# Designing a minibinder for a MarR family regulator

The target is a MarR family transcriptional regulator from Eubacteriales, possibly just one domain of it.

Target sequence: MKDEKWLESMEKLGTVRLFSSLYVKKSRKGALTSAQEIDLLFRTALAEEALTPLDLSYAMGIRKNAVSRLIEDLTKKHLVQKIECKKDKRSYYLKITENGKKELDDTYYYYMEPFYELQRNLGEEDFDTLMKLIQKANDSAMDKK

Starting minibinder: MKKIKLKKSDLEKLELPEEGKGKIYKIKSKELGVVIFVFVIRNKKGEYEANVLVRDRKTKKTVSLYEGPLTTKEEIEELINRAIEKLFE

The predicted pose of the binder on its target:
């Protein structure tokens, strides 16, 4: 017999999965770029300091070889370029291209409109609180590694 | 310290999206010492929704404001300046 604590945990997990289904878009069928490629582009475009593959592996929560494959695909599509580090020629930073910026603009509505809807549904205060708590949870999990 | 508004030349760079589209802008202001991110979508009714994030480059203090529905570029420009003012209050 399952106890009440286990049932509550399963209900909470289901709620998070429903939230994901409602507000987090999957890759658009037939699109030039995947959702992961857009995530990488978005982070690269918005970073104050140029990002390395290691920075992206950490930020995206995926392994470095997965990041490398995304970067190679994006490079082939001319959406990013690699910039050699002057201090270490085996290292590189990423720079978004003009084509990459256009791809972000072209896909922004698709990926982000659900978050605008979420913001409208919750109101600004509750939306801000939700985002801060998610960030706090993510930070806590990443710090343990 | 007072008169904390973004230059007109920086604001003129904003090109608003078409219906069913979005735009992302990153503006560095050396004068104010901030980085500004502007995210805009335009719905099928032609109305805009905007999120503005302003970050102090030294302290990393950040302000984020949302406004929608909006109908003009001027309303988005006002939102940007309001976010800047809030950062420095």
């Amino acid at each position: 017999m399952k106890d009440e604590k286990w049932l509550e945990s399963m209900e909470k997990l289901g709620t998070v999965r429903l939230f994901s289904s409602l507000y987090v878009k999957k890759s658009r069928k037939g699109a030039l770029t995947s959702a992961q490629e857009i995530d990488l582009l978005f982070r690269t475009a918005l970073a104050e300091e140029a990002l390395t593959p290691l920075d992206l592996s950490y930020a995206m929560g995926i392994r470095k070889n997965a990041v490398s494959r995304l970067i190679e695909d994006l490079t082939k599509k001319h959406l990013v370029q690699k910039i050699e580090c002057k201090k270490d020629k085996r290292s590189y930073y990423l720079k978004i291209t003009e084509n990459g910026k256009k791809e972000l603009d072209d896909t922004y509505y698709y990926y982000m409109e659900p978050f605008y809807e979420l913001q409208r549904n919750l109101g600004e205060e509750d939306f801000d609180t939700l985002m801060k708590l998610i960030q706090k949870a993510n930070d806590s999990a990443m710090d343990k590694k | 310290m007072k008169k904390i508004k973004l230059k007109k030349s920086d604001l003129e760079k904003l090109e608003l999206p078409e219906e069913g589209k979005g735009k992302i802008y990153k503006i560095k202001s050396k004068e104010l010492g901030v980085v500004i991110f502007v995210f805009v979508i335009r719905n099928k009714k032609g109305e805009y929704e905007a999120n503005v994030l302003v970050r102090d480059r030294k302290t990393k203090k950040t302000v984020s404001l949302y406004e929608g529905p909006l109908t003009t570029k001027e309303e988005i420009e006002e939102l940007i300046n309001r976010a800047i003012e809030k950062l420095f209050e």

Every structure here is a computed model, so read each effect on binding as a prediction rather than a measurement.

## The middle strands

Round 1 changes the binder's E to K at position 49, on strand 3. In the starting design, our first reference, E49 rests against the target's Y116 and R120 and forms a salt bridge with the arginine. The predicted binding call is a large loss. The mutant cannot be placed on the target with any certainty, leaving no contacts to inspect. Putting a positive charge beside R120 probably turns attraction into repulsion.

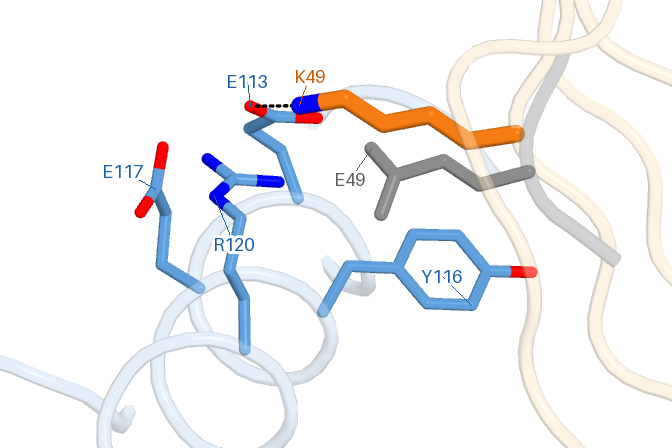
E to K at position 49 near the target's Y116 and R120, with the old side chain gray, the new one orange and target residues blue. In every panel, a dashed line is a polar contact in that particular model; the text goes by what most predictions agree on, which may be fewer bonds.

Round 2 tries I to H at position 41, on strand 2, where the isoleucine touches the target's Y108, Y109, E113 and Y116. Upon this mutation, the complex is predicted to form more readily, and H41 enters the reference. The histidine lies against Y109, and both it and the binder's V40 make backbone hydrogen bonds to Y108. The binder's E49 shifts from Y116 to hydrogen bond with Y109, while its K23 loses a salt bridge to the target's D105 and its F39 loses a backbone hydrogen bond to Y116. A flat ring may let the strand settle better against the target's tyrosines.

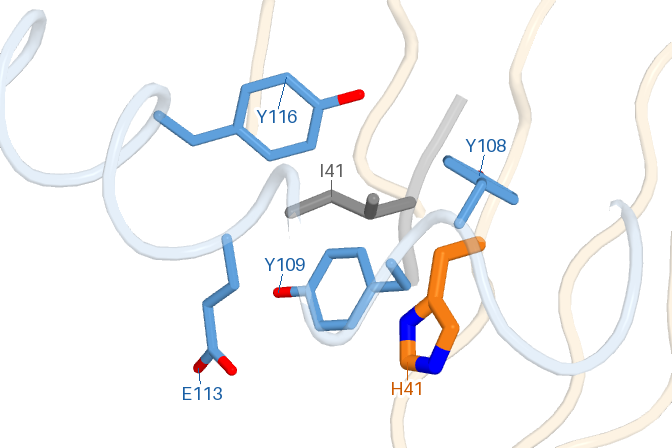
I to H at position 41, with the target's Y108, Y109, E113 and Y116.

## The flanking contacts

Round 3 makes Y to F at position 66, on strand 4. This tyrosine sits against the target's Y116 and Q119 and hydrogen bonds to R120. As a result of the mutation, predicted affinity decreases sharply. Phenylalanine still touches those residues, but the hydrogen bond is gone, and the binder's E49 lets go of the target's Y109. Since only a hydroxyl has been removed, that group likely helps hold this end of the interface in position.

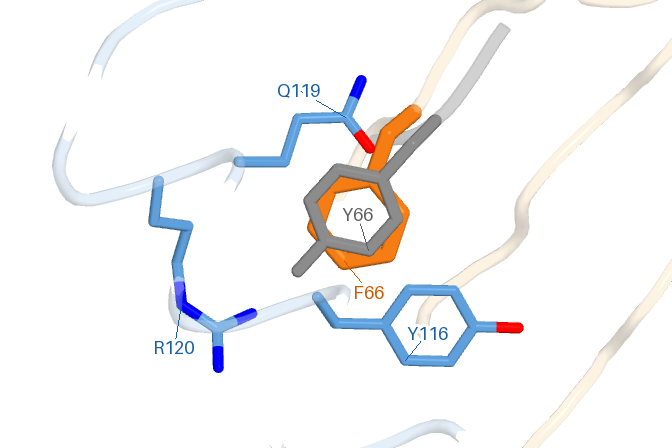
Y to F at position 66, with the target's Y116, Q119 and R120.

Round 4 swaps R to Y at position 55, on strand 3, where the arginine hydrogen bonds to the backbone of the target's L46. Against the reference, the mutation is predicted to leave binding about the same, so R55 stays. The tyrosine leans on the target's E48 instead, and the binder's K23 recovers its salt bridge to D105. Either the original hydrogen bond is worth little or these contacts make up for it.

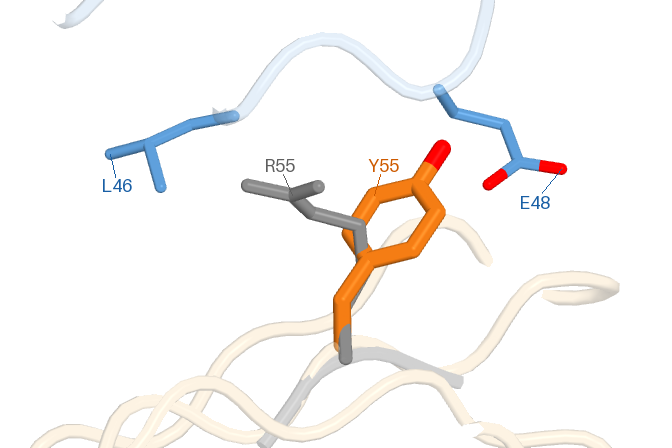
R to Y at position 55, with the target's L46 and E48.

## Strands 1 and 2 between L46 and Y108

Round 5 is G to A at position 22, on strand 1. The glycine only grazes the target's D105 and Y108. The computed binding call is no real change, and the reference keeps its glycine. Alanine makes firmer contact with Y108, so there seems to be room for a methyl group but little reward for adding one.

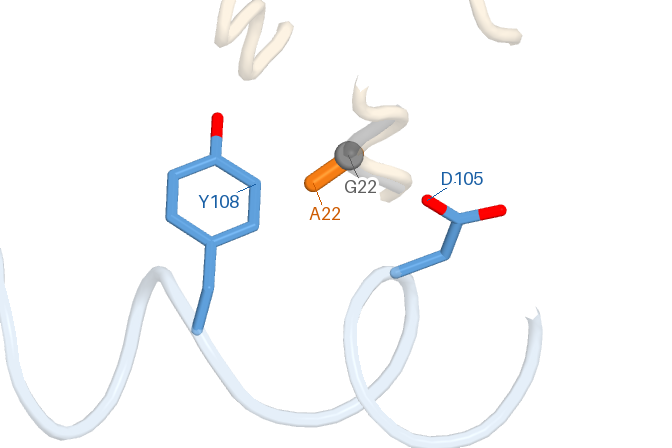
G to A at position 22, with the target's D105 and Y108.

Round 6 changes F to Q at position 37, on strand 2, where the ring lies against the target's L46. Upon this swap, the modelled complex forms less readily. Glutamine still touches L46 and hydrogen bonds to its backbone, while the binder's R55 loses its own bond there. A polar amide is probably a poorer cover for leucine than an aromatic ring, and the new hydrogen bond does not compensate.

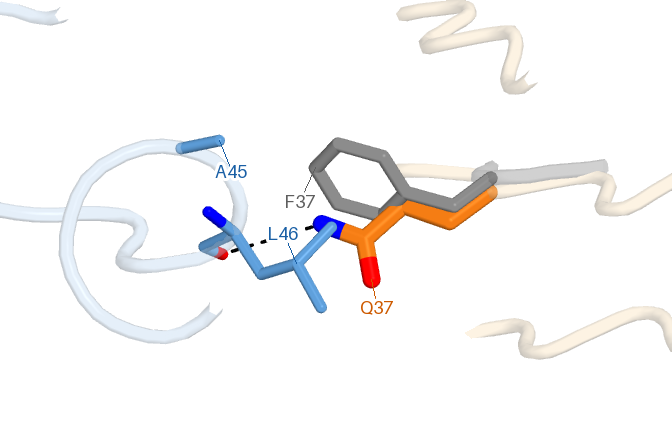
F to Q at position 37, with the target's A45 and L46.

Round 7 moves along the same strand with F to Y at position 39. The phenylalanine nestles among the target's F42, L46 and Y108. As a result of the added hydroxyl, affinity is expected to fall steeply. The ring leaves F42 and L46 and now touches Y108, Y109 and Y116, and the binder's V40 and H41 lose their backbone hydrogen bonds to Y108. The greasy patch likely has no place for a hydroxyl, so the ring moves and disturbs its neighbours.

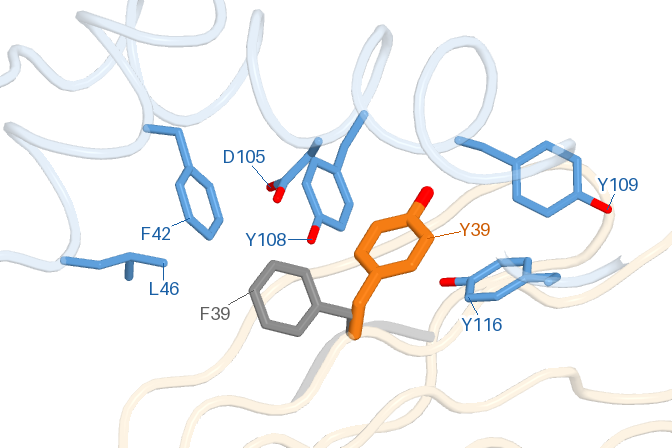
F to Y at position 39, with the target's F42, L46, Y108, Y109 and Y116.

Round 8 tries G to I at position 22, the glycine that skims the target's D105 and Y108. Against the reference, this is predicted to make a far poorer binder. The modelling finds no reliable arrangement for the complex. Given that alanine fits here, the likely explanation is a gap too narrow for a larger, branched side chain.

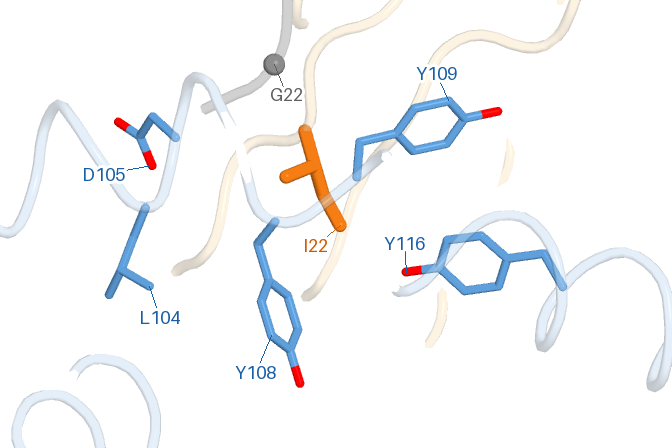
G to I at position 22, with the target's L104, D105, Y108 and Y109.

Round 9 makes F to A at position 39, replacing the ring that contacts the target's F42, L46 and Y108. The predicted binding call is a loss, though a smaller one than with tyrosine. Alanine reaches only Y108, and the binder's R55 loses its hydrogen bond to L46. Leaving the hydrophobic patch uncovered appears costly, but perhaps less disruptive than forcing a polar group into it.

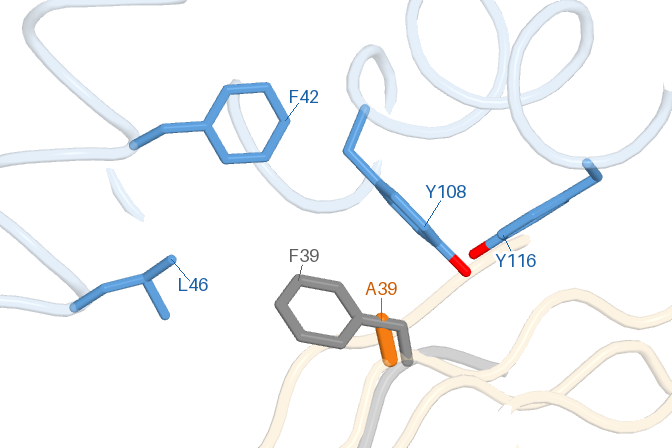
F to A at position 39, with the target's F42, L46 and Y108.

## Strand 3 and the adjoining loop

Round 10 is R to P at position 55, the arginine that bonds to the backbone of the target's L46. Upon this mutation, the complex is computed to form less readily. Proline makes no lasting contact with the target, and farther along the strand the binder's E49 loses hold of Y109. Because tyrosine is tolerated here, the trouble may lie with proline itself, which has no backbone NH and fits poorly within a sheet.

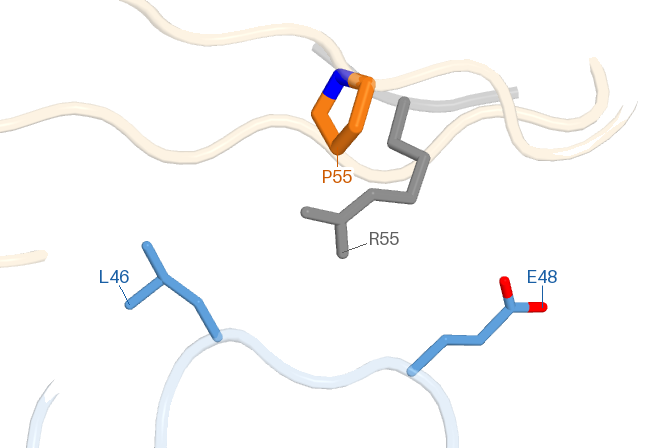
R to P at position 55, with the target's L46 and E48.

Round 11 changes R to G at position 57, a loop residue that forms a salt bridge with the target's E48. As a result, predicted affinity holds about steady, and the reference is unchanged. Glycine hardly reaches E48, so the salt bridge seems dispensable. Charge pairs at the edge of an interface often add little because water competes for both partners.

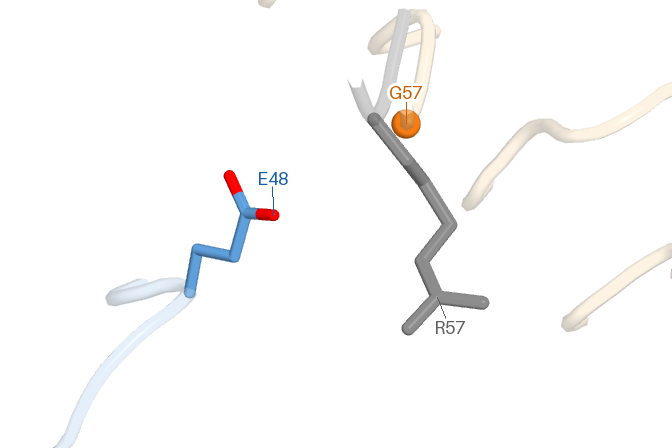
R to G at position 57, with the target's E48.

Round 12 tries E to D at position 49. The glutamate now rests on the target's Y109, hydrogen bonds to it and pairs with R120. Against the reference, the mutation is predicted to make a better binder, and D49 is carried forward alongside H41. Aspartate keeps those interactions and also touches Y116. Elsewhere, the binder's K23 and R55 form salt bridges with the target's D105 and E48, respectively. The shorter side chain may allow a closer fit while preserving the negative charge that the lysine in round 1 reversed.

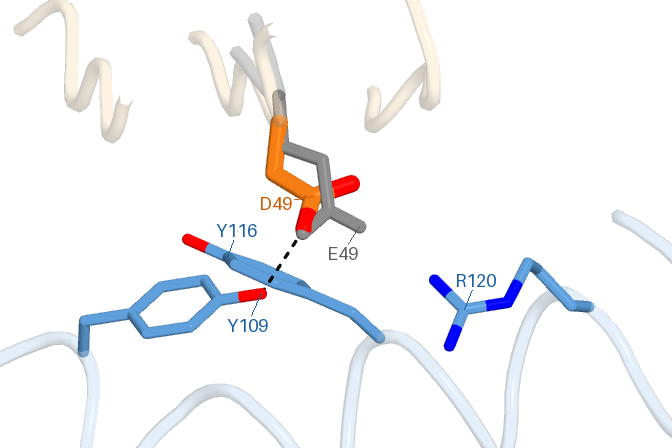
E to D at position 49, with the target's Y109, Y116 and R120.

## The outskirts of the interface

Round 13 swaps E to K at position 18, a loop residue with no persistent target contact. The modelled binding call is essentially no change, so E18 remains. Lysine does not engage the target either. Unlike position 49, this site probably sits too far away for its charge to matter.

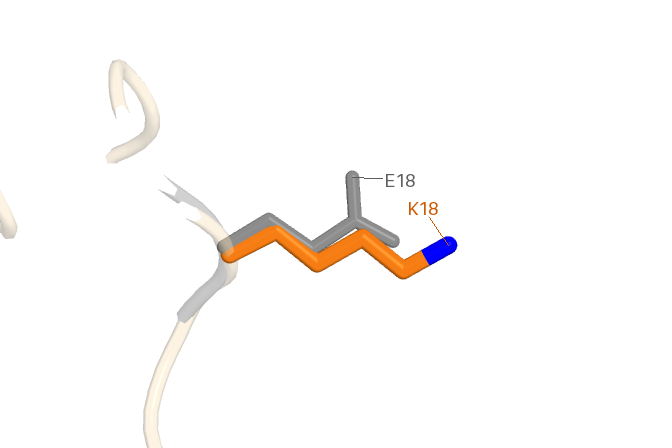
E to K at position 18, with no target residue near enough to draw.

Round 14 makes L to M at position 65, on strand 4, where leucine just brushes the target's E124. Upon this change, the complex is expected to form about as readily, and the mutation is not kept. Methionine makes the same glancing contact, so exchanging one nonpolar side chain for another likely offers the target nothing new.

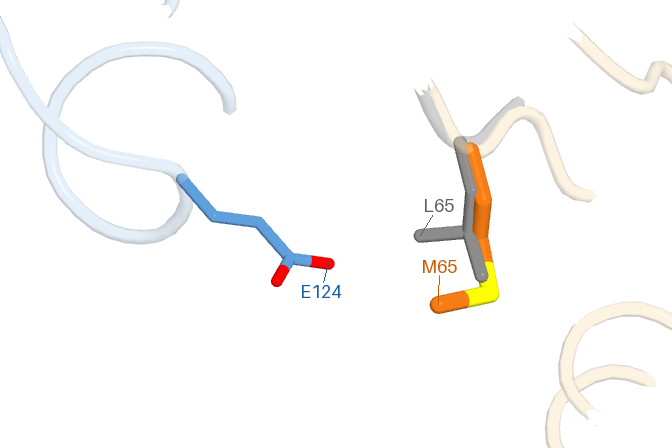
L to M at position 65, with the target's E124.

## Strands 1 and 2 along the target's D105 to Y109

Round 15 is H to Y at position 41. The histidine lies against the target's Y109 and makes a backbone hydrogen bond to Y108. As a result of this mutation, computed affinity is roughly unchanged, and H41 stays. Tyrosine reproduces both interactions, although the binder's K86 loses a salt bridge to the target's D128. This suggests that a flat ring matters more here than histidine's particular chemistry.

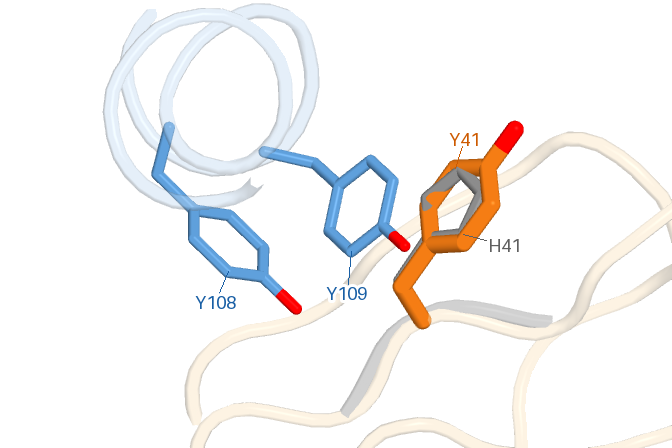
H to Y at position 41, with the target's Y108 and Y109.

Round 16 changes K to H at position 23, on strand 1, where lysine forms a salt bridge with the target's D105. Against the reference, predicted binding is about the same, so the lysine remains. Histidine touches D105 and hydrogen bonds to it, while the binder's I24 slips off the target's F42. A polar partner for D105 seems sufficient, even without a full positive charge.

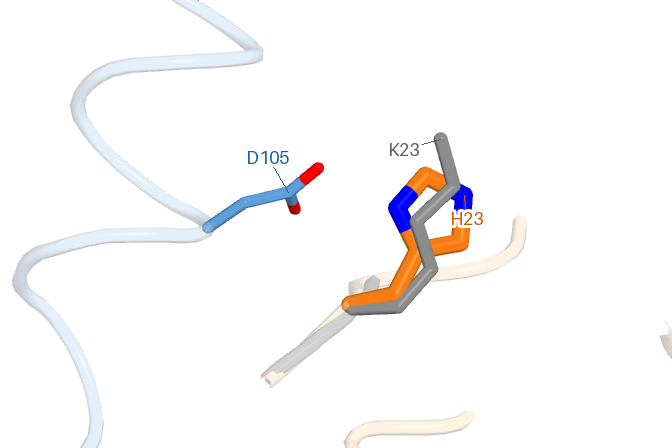
K to H at position 23, with the target's D105.

Round 17 tries H to V at position 41, the residue that meets the target's Y109 and bonds through the backbone to Y108. The predicted binding call is a heavy loss. Valine touches Y108, Y109 and Y116, but the backbone hydrogen bonds from binder positions 40 and 41 disappear, and the binder's D49 loses Y109. This resembles the original isoleucine. Both side chains branch close to the backbone and may keep the strand from seating as it does with a ring.

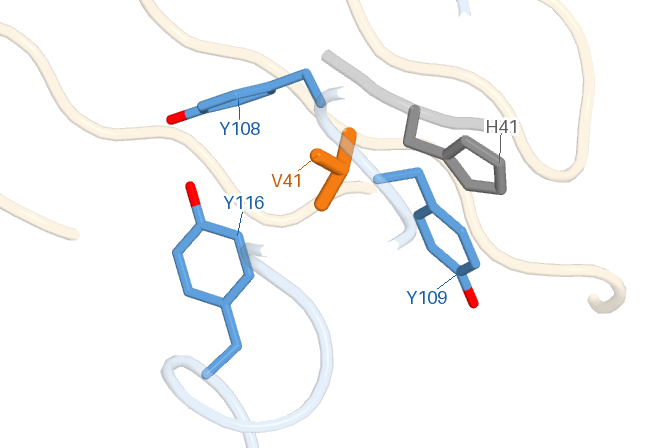
H to V at position 41, with the target's Y108, Y109 and Y116.

Round 18 makes I to W at position 24, on strand 1. The isoleucine tucks against the target's F42, L104 and Y108 and makes a backbone hydrogen bond to D105. Upon this mutation, the modelled complex forms much less readily. Tryptophan keeps the hydrogen bond and L104, but trades F42 and Y108 for A45, K101 and D105. The salt bridges from the binder's K23 to D105 and R55 to E48 also break. The indole is probably too bulky for the space isoleucine fills.

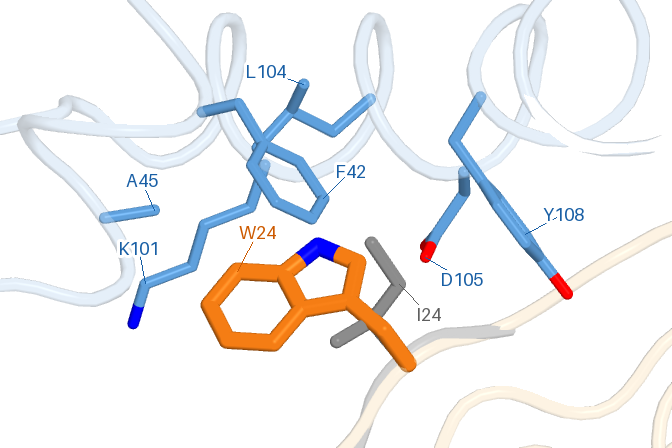
I to W at position 24, with the target's F42, A45, K101, L104, D105 and Y108.

Round 19 swaps F to W at position 39, where the ring sits among the target's F42, L46 and Y108. As a result, predicted affinity decreases. Tryptophan touches the same residues, and the binder gains a salt bridge from K60 to E48 while losing one from K86 to D128. These contacts do not clearly explain the loss, though the larger ring may fit less comfortably.

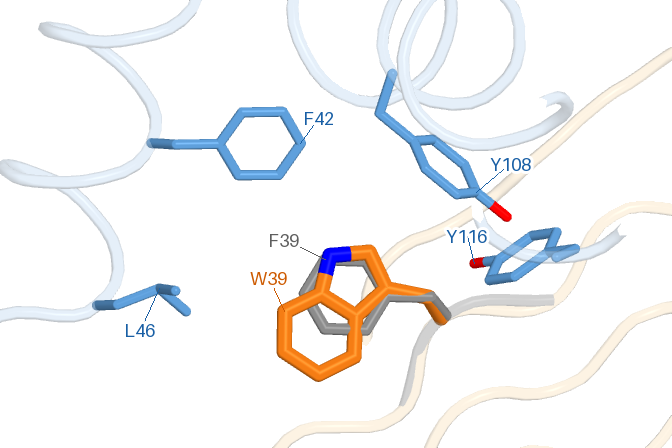
F to W at position 39, with the target's F42, L46 and Y108.

## The whole interface

The best design carries I to H at position 41 and E to D at position 49. It is predicted to bind far better than the starting design, and its interface is modelled with confidence.

Final sequence: MKKIKLKKSDLEKLELPEEGKGKIYKIKSKELGVVIFVFVHRNKKGEYDANVLVRDRKTKKTVSLYEGPLTTKEEIEELINRAIEKLFE

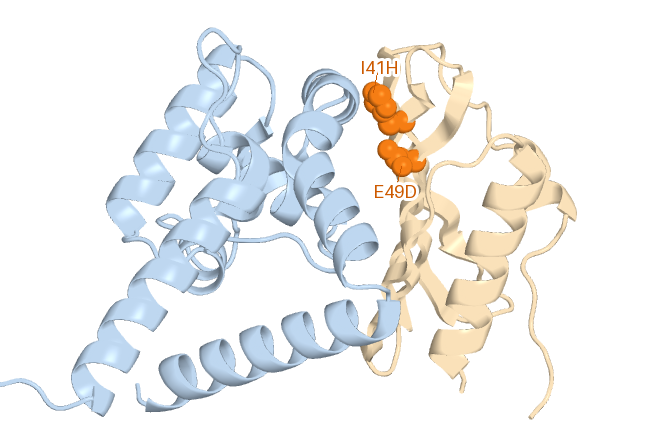
The final complex, with the target pale blue, the binder pale orange and the side chains that differ from the start as orange spheres.

The predictions favor a well-fitted hydrophobic centre. The binder's I24, F37 and F39 cover the target's F42, L46, L104 and Y108. Isoleucine beats tryptophan at 24, phenylalanine beats glutamine at 37, and phenylalanine beats every replacement tried at 39. Nearby position 22 should stay as small as glycine or alanine.

Beside that centre, the models prefer a ring at binder position 41, either histidine or tyrosine, with the strand's backbone bonded to the target's Y108. The target's Y109, Y116 and R120 are best served by a short acidic residue at binder position 49, with the binder's Y66 offering its hydroxyl to R120. Binder positions 18, 23, 55, 57 and 65 are more forgiving.

The predictions argue against extra bulk at binder positions 24 and 39, isoleucine at 22, polar groups at 37 and 39, isoleucine or valine at 41, proline at 55, losing the hydroxyl at 66, and a positive charge at 49 facing the target's R120.